# Designing a minibinder against an McjB C-terminal domain protein

The target was the Microcin J25-processing protein McjB C-terminal domain-containing protein from Actinomycetes.

Target sequence: MKSLKNPTADWEFLLWDPGPPPPRPPRWARLLAAARTVRAARLLRRRGWPAAQHRLRTLRPAVRDVPAPPEAIRVARREVLSCLTALRLADPDALCLPRSYALATYFTTLGLPVQIVVARQRSSIGGRFACHAWAELYGEVLADIPGVRTGFTVLQRFGSEHVRGVDTEVPERRTAEGLGDGRAV

Starting minibinder: MKTKDEKVLDFYEERLKKLAKDHPEEAEAFSDAFEAAETEEEFYDVADGFMKAQADVFIDFYFSLN

Predicted structure:
């Protein structure tokens, strides 16, 4: 489905930018990103989300010279398959949380400020508490349904503190908006 | 066999009990808010706030159900 109100969906790779394909990142950086992705998938499986989240928040990029946001999005979308291939080596049954974590790890290594979003669906299509996780780069959804944000309440959004360039929200995983002093305990 | 929703409700209950031991004022605030909710939407708003407060533990729990 295409959205004329928000033309970020299926159009940007095929219809809106017919220019030459973006160059791939250096091979050494792609190899490092793949290795980190495998280690991240294993970390998440063995140590769970709090440890995995901490690792990502402190992860330093290996590449400093990155393209401007429109080109960075195209680079990232081209590189998604490489990331998911590396993930499959470590976790062939990976679903949305490991996938989003892998994407954030891979692209943070390449210097791109990918954020993980974890959200609950407000309407109960798959259950009253249906949750989903995905990755965003400069507000664009990576490797998921383009309209995935619709109808969700964000529970957590974050990325590496060492990669800046997010043009929108400060991470809102704090719970100051909850009832009383609704801090994590 | 419990549904995923029922498991999440059990998680809410157990986390609220734990919170009541460690931070009774906060637990009371959430309990009062749950009791004050008159619509399904209000209930989910309270639940979202509680889940944001417990996000690290909740996300670990929820995605282990898959």
């Amino acid at each position: 489905m295409k959205s004329l109100k928000n033309p970020t969906a299926d159009w940007e790779f095929l219809l809106w930018d017919p220019g030459p394909p973006p160059p791939r990142p250096p091979r050494w950086a792609r190899l490092l990103a793949a290795a980190r992705t495998v280690r991240a998938a294993r970390l998440l499986r063995r140590r769970g989300w709090p440890a995995a989240q901490h690792r990502l928040r402190t992860l330093r990029p290996a590449v400093r010279d990155v393209p401007a946001p429109p080109e960075a999005i195209r680079v990232a979308r081209r590189e998604v398959l490489s990331c998911l291939t590396a993930l499959r080596l470590a976790d062939p049954d990976a679903l949305c949380l490991p996938r989003s974590y892998a994407l954030a790890t891979y692209f943070t290594t390449l210097g791109l400020p990918v954020q993980i979003v974890v959200a609950r669906q407000r309407s109960s299509i798959g259950g009253r508490f249906a949750c989903h996780a995905w990755a965003e780069l400069y507000g664009e959804v990576l490797a998921d349904i383009p309209g995935v944000r619709t109808g969700f309440t964000v529970l957590q959004r974050f990325g590496s503190e060492h990669v800046r360039g997010v043009d929108t929200e400060v991470p809102e995983r704090r719970t100051a908006e909850g009832l009383g002093d609704g801090r994590a305990v | 066999m419990k549904t995923k929703d029922e498991k999440v409700l059990d998680f809410y209950e157990e986390r609220l009990k734990k919170l009541a031991k460690d931070h009774p004022e906060e637990a009371e605030a959430f309990s009062d808010a749950f009791e004050a909710a008159e619509t399904e939407e209000e209930f989910y708003d309270v639940a979202d706030g509680f889940m944001k407060a417990q996000a690290d533990v909740f996300i670990d729990f929820y995605f282990s159900l898959n």

Every structure and binding outcome here was computed by a predictive model, and none was measured.

## Along the binder's third helix

Trial 1 made the replacement E40K, at a glutamate in the binder's helix 3 that had no lasting contact with the target. The variant ranked lower than the starting design, and the model could not place it with confidence. No lost contact explained this, though a new positive charge may have been unwelcome near the target's Arg128.

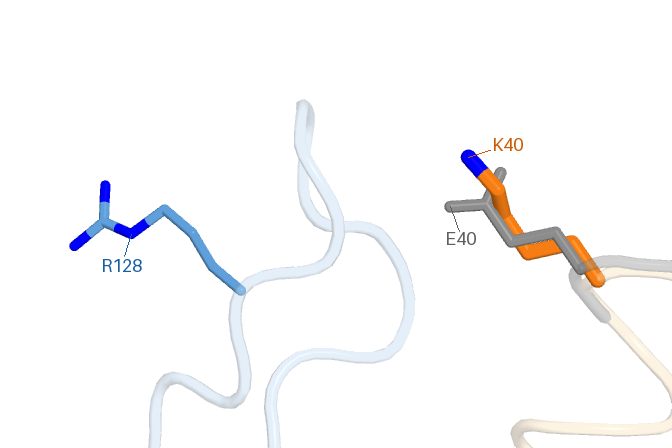
The E40K replacement beside the target's Arg128, with the old side chain gray, the new one orange and target residues blue. In every panel, a dashed line is a polar contact in that particular model; the text follows the consensus of the predictions, so the two can differ.

Trial 2 paired K52L with I59A. The binder's Lys52 had rested on the target's Leu155, while Ile59 sat among the target's Trp49, Leu97, Val118 and Gln156. Computed binding went down, and no reliable pose emerged. Alanine would leave much of that largely hydrophobic patch unfilled, but the two replacements could not be judged separately.

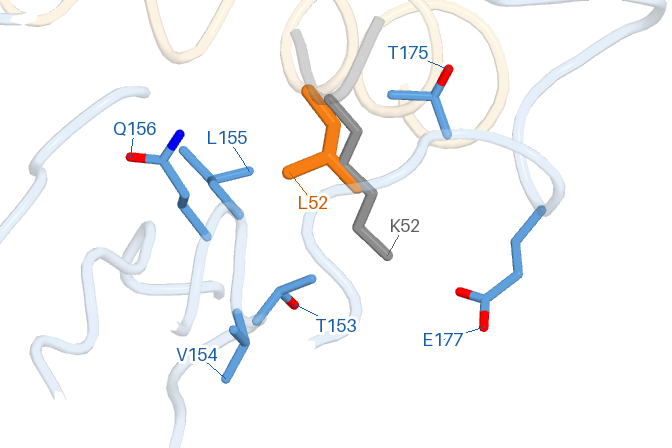
K52L laid onto the earlier design's pose, near the target's Val154, Leu155 and Gln156.

Trial 3 tried D48E. The binder's Asp48 had formed a salt bridge with the target's Arg120 and touched its Thr153. Predicted affinity fell, and the binder's position became uncertain. Glutamate keeps the charge and adds a methylene group, so the salt bridge may have depended on the shorter reach of aspartate.

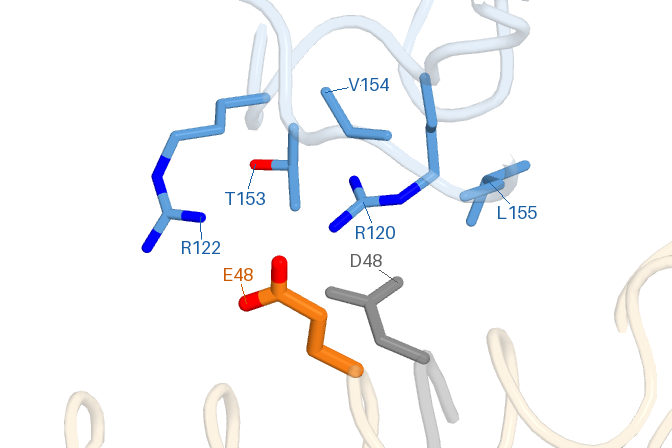
D48E with the target's Arg120, Arg122 and Thr153.

Trial 4 moved one helical turn back, to Y44M, where the binder's tyrosine had lain against the target's Arg120 and Phe129. This design ranked far higher and became the best design so far. Methionine kept both partners, and the neighboring Phe43 of the binder now reached the target's Arg128, although the binder's Asp48 and Phe58 lost touch with the target's Thr153 and Leu155, respectively. A slim, flexible side chain probably fitted between arginine and phenylalanine more easily than a rigid ring. Met44 was carried forward.

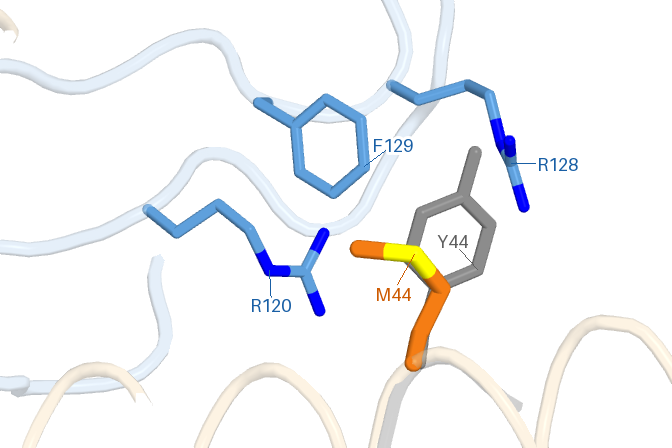
Y44M among the target's Arg120, Arg128 and Phe129.

## The Trp49 patch and the Phe129 loop of the target

Trial 5 made I59L, exchanging the binder's isoleucine for its isomer in the patch formed by the target's Trp49, Leu97, Val118 and Gln156. Computed binding dropped sharply. Leucine still touched Trp49 and Val118 but no longer met Leu97 or Gln156, and extra packing by the binder's Met44 and Asp48 against target arginines did not compensate. The two side chains are the same size and similarly hydrophobic, so the patch seemed to select for shape.

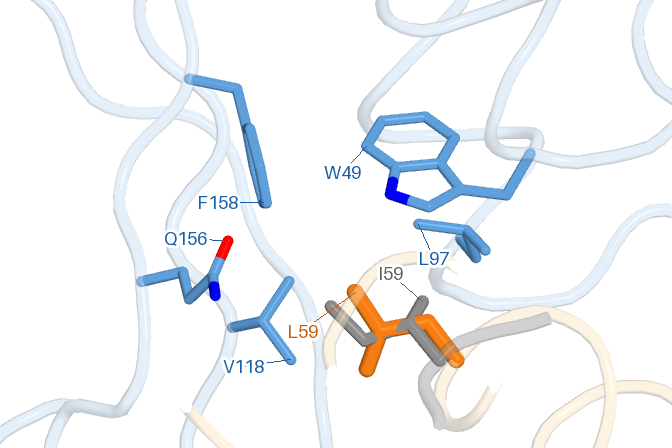
I59L with the target's Trp49, Leu97, Val118 and Gln156.

Trial 6 combined V8I, M44Y and K52I. In the binder, Val8 of helix 1 had touched the target's Phe129, Met44 its Arg120 and Phe129, and Lys52 its Leu155. The set was predicted to destabilize the complex greatly, and it gave no dependable pose. Restoring tyrosine undid the gain of trial 4 and may have been enough to explain the loss, which left the effect of either isoleucine unknown.

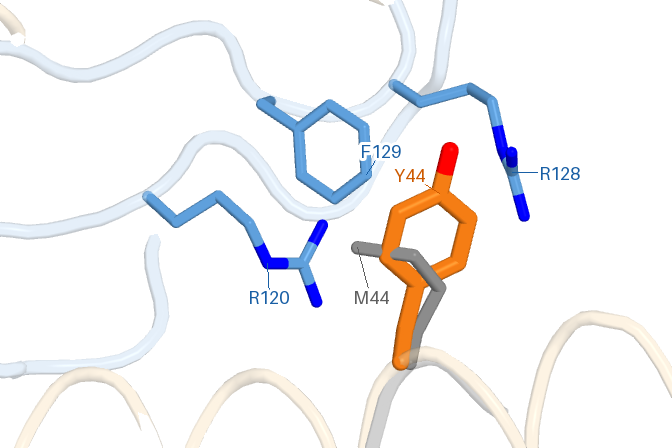
M44Y laid onto the earlier design's pose, with the target's Arg120, Arg128 and Phe129.

Trial 7 brought together M44Q, I59M and F63L. The binder's Met44 and Ile59 had the partners we have just met, and its Phe63 had nestled against the target's Cys96, Leu97, Val118, Cys131 and His132. The variant ranked far lower and could not be docked with any certainty. A more polar residue at 44, an unbranched one at 59 and a smaller one at 63 could each have weakened the packing.

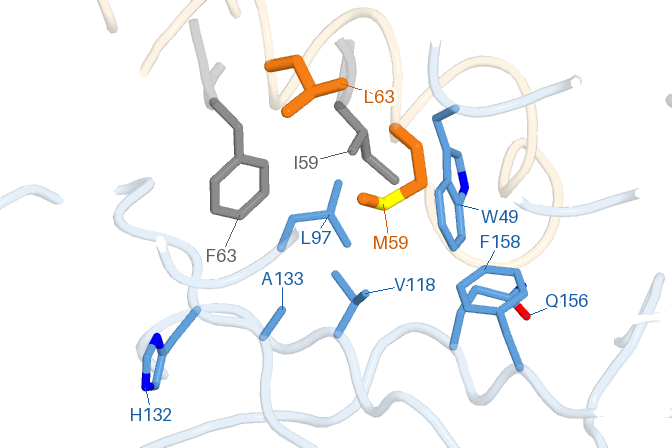
I59M and F63L with target residues including Trp49, Leu97, Val118 and His132.

Trial 8 tested D5S, L9F and D56S. The binder's Asp5 had lain along the target's loop from Gly127 to Phe129, hydrogen bonding to the backbone of Arg128, and Leu9 had touched Phe129. Its Asp56 had met the target's Pro50 and hydrogen bonded to Gln53 and Gln156. Predicted affinity fell steeply, and the pose shifted.

Both serines still made hydrogen bonds, Ser5 to the target loop's backbone and Ser56 to the same glutamines, but Phe9 found no steady partner. The binder gained some packing through Asp48 and Met51, while its Tyr12 left the target's Phe129, and its Phe43 and Glu40 left Arg128, with which Glu40 had by then formed a salt bridge. A looser hold on the loop was a plausible cause, though no single replacement could be blamed.

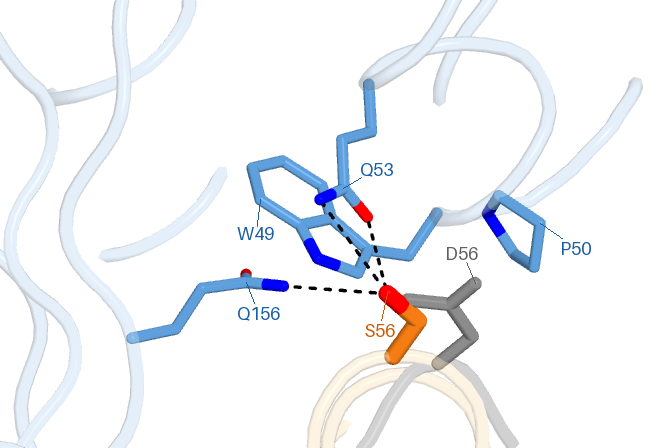
D56S near the target's Pro50, Gln53 and Gln156.

Trial 9 made E40D, D48F and K52G. The binder's Glu40 and Asp48 had formed salt bridges with the target's Arg128 and Arg120, respectively, and both Asp48 and Lys52 had touched the target's Leu155. Computed binding went far down, with no trustworthy placement of the binder. Here one acid was shortened, another was removed, and a helix-weakening glycine was introduced, any of which might have contributed.

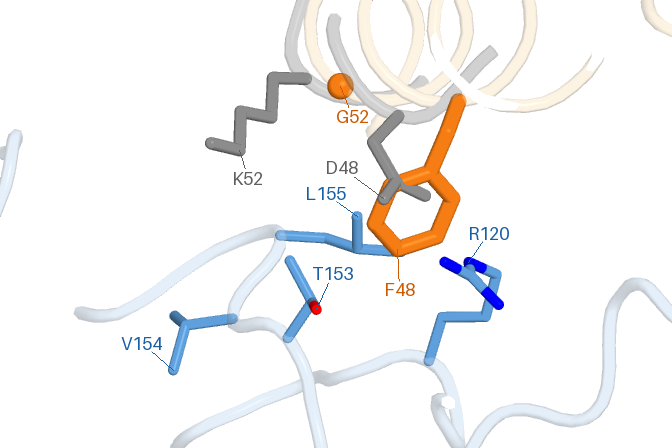
D48F and K52G laid onto the earlier design's pose, with the target's Arg120, Thr153 and Leu155.

Trial 10 joined L9M to K52N, at binder residues that had rested on the target's Phe129 and Leu155, respectively. The pair ranked well below the best design so far. Met9 kept its contact, while Asn52 traded packing on Leu155 for a hydrogen bond to that residue's backbone. The binder's Asp56 also lost its hydrogen bond to the target's Gln156. Asparagine may have been too short to cover the leucine, although a cost from Met9 could not be excluded.

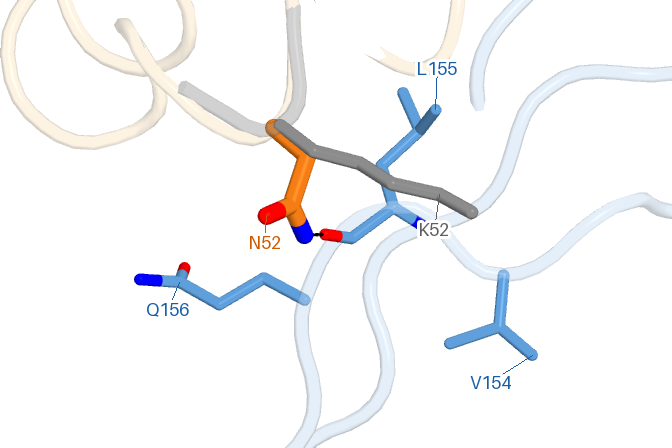
K52N beside the target's Val154, Leu155 and Gln156.

Trial 11 returned to the binder's Ile59, with its contacts to the target's Trp49, Leu97, Val118 and Gln156, and made I59T. This was predicted to destabilize the complex substantially. Threonine kept Trp49 and Leu97 and hydrogen bonded to Gln156, but it lost Val118, and the binder's Asp60 drew away from the target's Gly48. New contacts elsewhere did not offset the loss. Threonine branches at the same carbon as isoleucine, so branching alone was apparently insufficient without the nonpolar bulk.

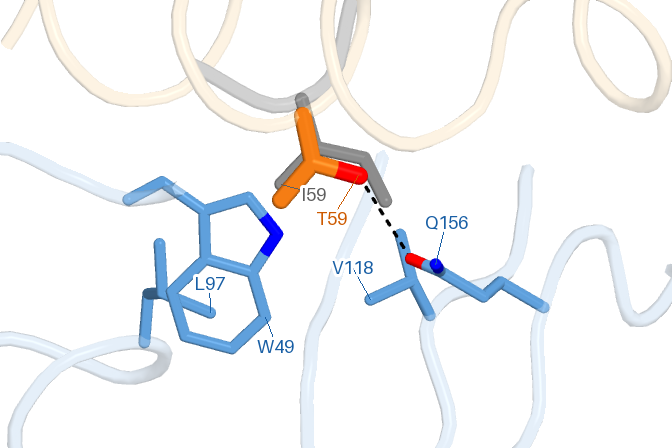
I59T among the target's Trp49, Leu97, Val118 and Gln156.

## Helix 2 and the middle of helix 3

Trial 12 introduced A29R and K52Q. The binder's Ala29, in helix 2, had no persistent target contact, and Lys52 had leaned on the target's Leu155. Predicted affinity rose, and both replacements were kept in the new best design so far.

Arg29 reached the target's C-terminal stretch, touching Ala176 and forming a salt bridge with Glu177. Gln52 retained the contact with Leu155, hydrogen bonded to the backbone of the target's Val154 and touched its Arg174. The binder's Asp48, Ala55 and Phe58 also settled against the target's Thr153, Gln156 and Leu155, respectively. Unlike asparagine, glutamine seemed long enough to pack and hydrogen bond at once, but the credit could not be divided between it and Arg29.

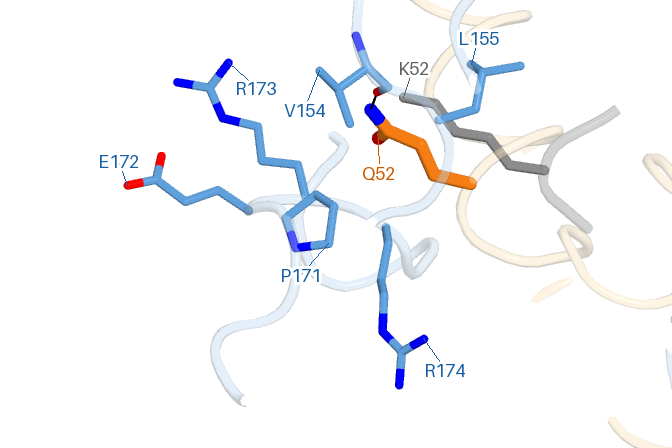
K52Q with target residues including Val154, Leu155 and Arg174.

Trial 13 applied I59T to this updated design, in which the binder's Ile59 still met the target's Trp49, Leu97, Val118 and Gln156. It ranked much lower, and this time the model found no convincing pose. The contacts added in trial 12 apparently could not stand in for a well-filled hydrophobic patch.

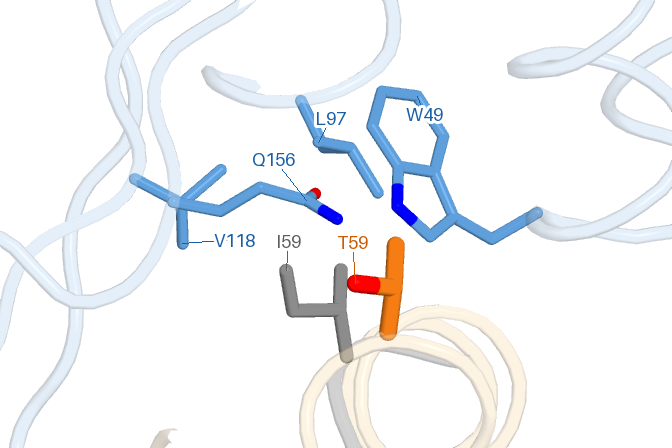
I59T laid onto the earlier design's pose, with the target's Trp49, Leu97, Val118 and Gln156.

Trial 14 combined Q52R with I59T. The binder's Gln52 had bonded to the backbone of the target's Val154 and touched Leu155 and Arg174, while Ile59 occupied its usual patch. Computed binding fell a long way, and the pose was again unresolved. Threonine alone had done as much, so this said little about arginine.

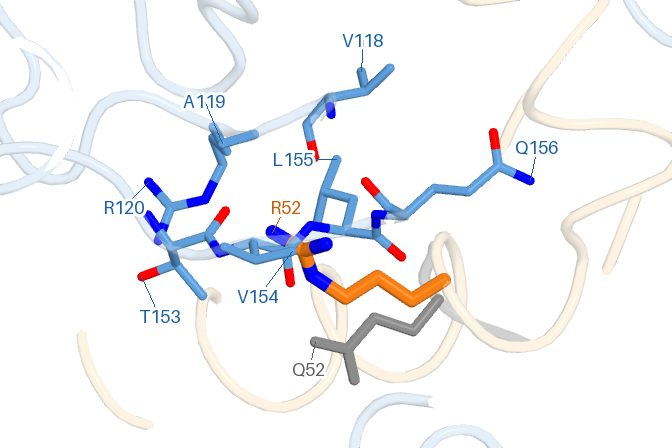
Q52R laid onto the earlier design's pose, near the target's Thr153, Val154, Leu155 and Gln156.

Trial 15 made A33G, Q52R and V57R. The binder's Ala33, in helix 2, had only grazed the target's Leu179, Gln52 had its contacts with Val154, Leu155 and Arg174, and Val57 had no regular partner on the target. Predicted affinity fell heavily. Arg52 preserved the Val154 hydrogen bond and the Leu155 packing but lost Arg174, and neither Gly33 nor Arg57 engaged the target. The binder's Asp48 lost the target's Thr153, and its Tyr62 lost a backbone hydrogen bond with the target's Phe129. These modest changes did not readily explain so large a drop.

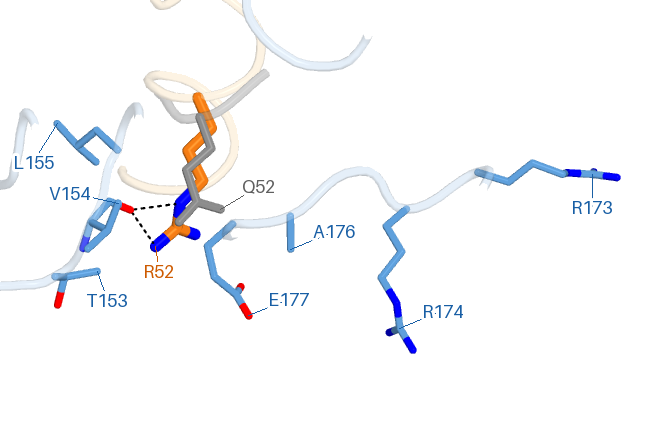
Q52R with target residues including Val154, Leu155 and Arg174.

Trial 16 paired F43L with A53I. The binder's Phe43 had lain against the target's Arg128, and Ala53 had shared a backbone-to-backbone hydrogen bond with the target's Arg174. The complex was predicted to be much less stable. Leu43 only brushed Arg128, and Ile53 touched the target's Thr175 in place of the hydrogen bond, while the binder's Asp5, Met44 and Asp48 picked up contacts. A flat aromatic ring can suit arginine better than leucine does, and isoleucine may have crowded the backbone, so either replacement could have been responsible.

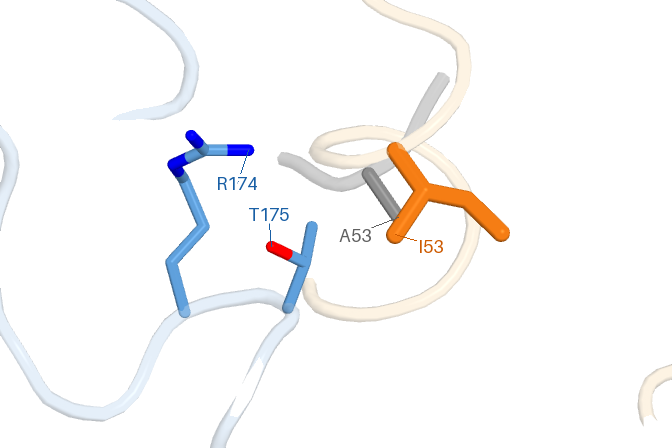
A53I beside the target's Arg174 and Thr175.

Trial 17 tried E26S and D56E. The binder's Glu26, in helix 2, had touched the target's Ala176, and Asp56 had hydrogen bonded to the target's Gln53 and Gln156. The variant ranked lower. Ser26 had no steady contact, and Glu56 packed against the target's Pro50 and Gln53 while keeping only the bond to Gln53. The longer acid may have been poorly placed to bridge the glutamines, though the lost helix 2 contact could also have mattered.

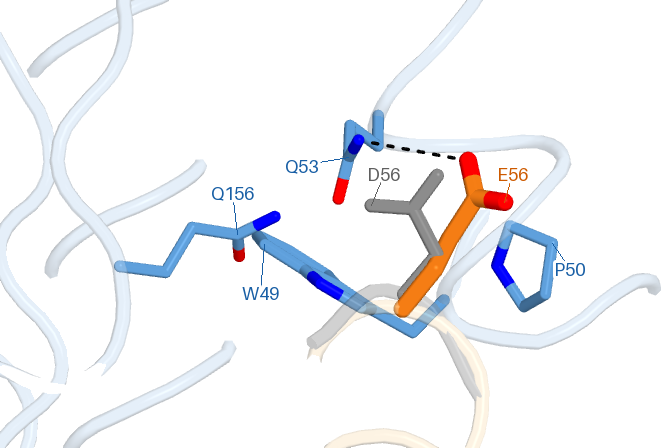
D56E with the target's Pro50, Gln53 and Gln156.

Trial 18 combined Y12I, A33G and Q52R. The binder's Tyr12 had rested on the target's Phe129, Ala33 had skimmed its Leu179, and Gln52 had engaged its Val154, Leu155 and Arg174. Computed binding went up, and all three replacements were retained. Ile12 stayed on Phe129, Gly33 made no steady contact, and Arg52 behaved as in trial 15. The binder's Met51 and Tyr62 now packed against Phe129 too, and its Asp5 gained a hydrogen bond to that residue's backbone, while contacts with the target's Thr153 and Ala130 lapsed.

The smaller isoleucine may have let the binder close more snugly around Phe129. However, this design differed from that of trial 15 both in having Ile12 and in keeping Val57, so a benefit from Y12I could not be separated from a penalty for V57R.

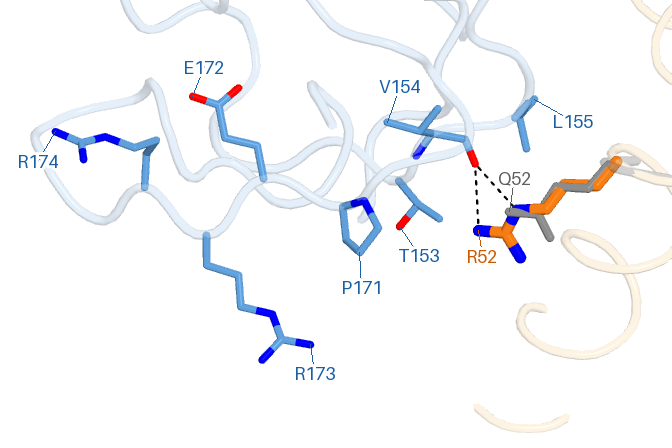
Q52R near target residues including Thr153, Val154 and Leu155.

## The whole interface

The best design overall came from trial 18 and carried Y12I, A29R, A33G, Y44M and K52R. It ranked far higher than the start, and its interface was predicted with confidence.

Final sequence: MKTKDEKVLDFIEERLKKLAKDHPEEAERFSDGFEAAETEEEFMDVADGFMRAQADVFIDFYFSLN

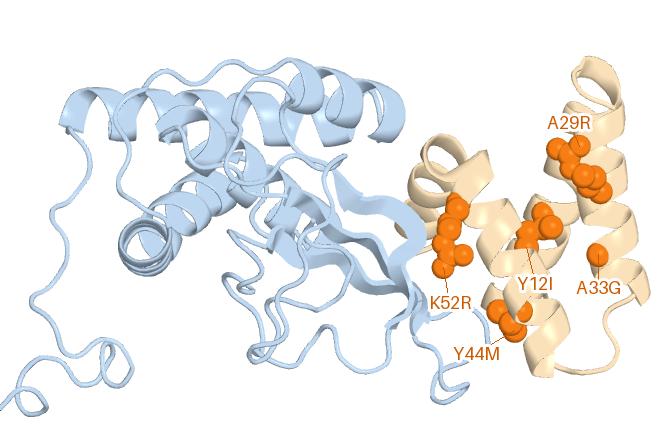
The whole final complex, with the target pale blue, the binder pale orange and side chains that differ from the start shown as orange spheres.

So what did this target want? The predictions favored nonpolar side chains of the right shape. Isoleucine at binder position 59 suited the target's Trp49, Leu97 and Val118 better than leucine or threonine. Phe63 filled the adjoining surface, and the binder's Phe58 and Tyr62 covered the target's Cys131. Around the target's Phe129, the favored arrangement was a cluster of the binder's Val8, Leu9, Ile12, Met44, Met51 and Tyr62, with methionine in place of tyrosine at 44 giving the clearest gain.

Around these patches, the predictions favored well-placed acids on the binder: Asp48 for the target's Arg120, Glu40 for Arg128 with the binder's Phe43 alongside, Asp56 for Gln53 and Gln156, and Asp5 and Asp60 for backbone hydrogen bonds. Position 52 did well with a long polar side chain, glutamine or arginine, that could cover the target's Leu155 and bond to the backbone of Val154. The case for helix 2 was weaker, since Arg29 had no steady target contact in the final model.

The predictions argued most directly against reshaping or shrinking Ile59, keeping tyrosine at 44, lengthening Asp48 and reversing the charge at 40. They also disfavored altering Phe43, Asp56 or Phe63, although those replacements were only tested in combination with others.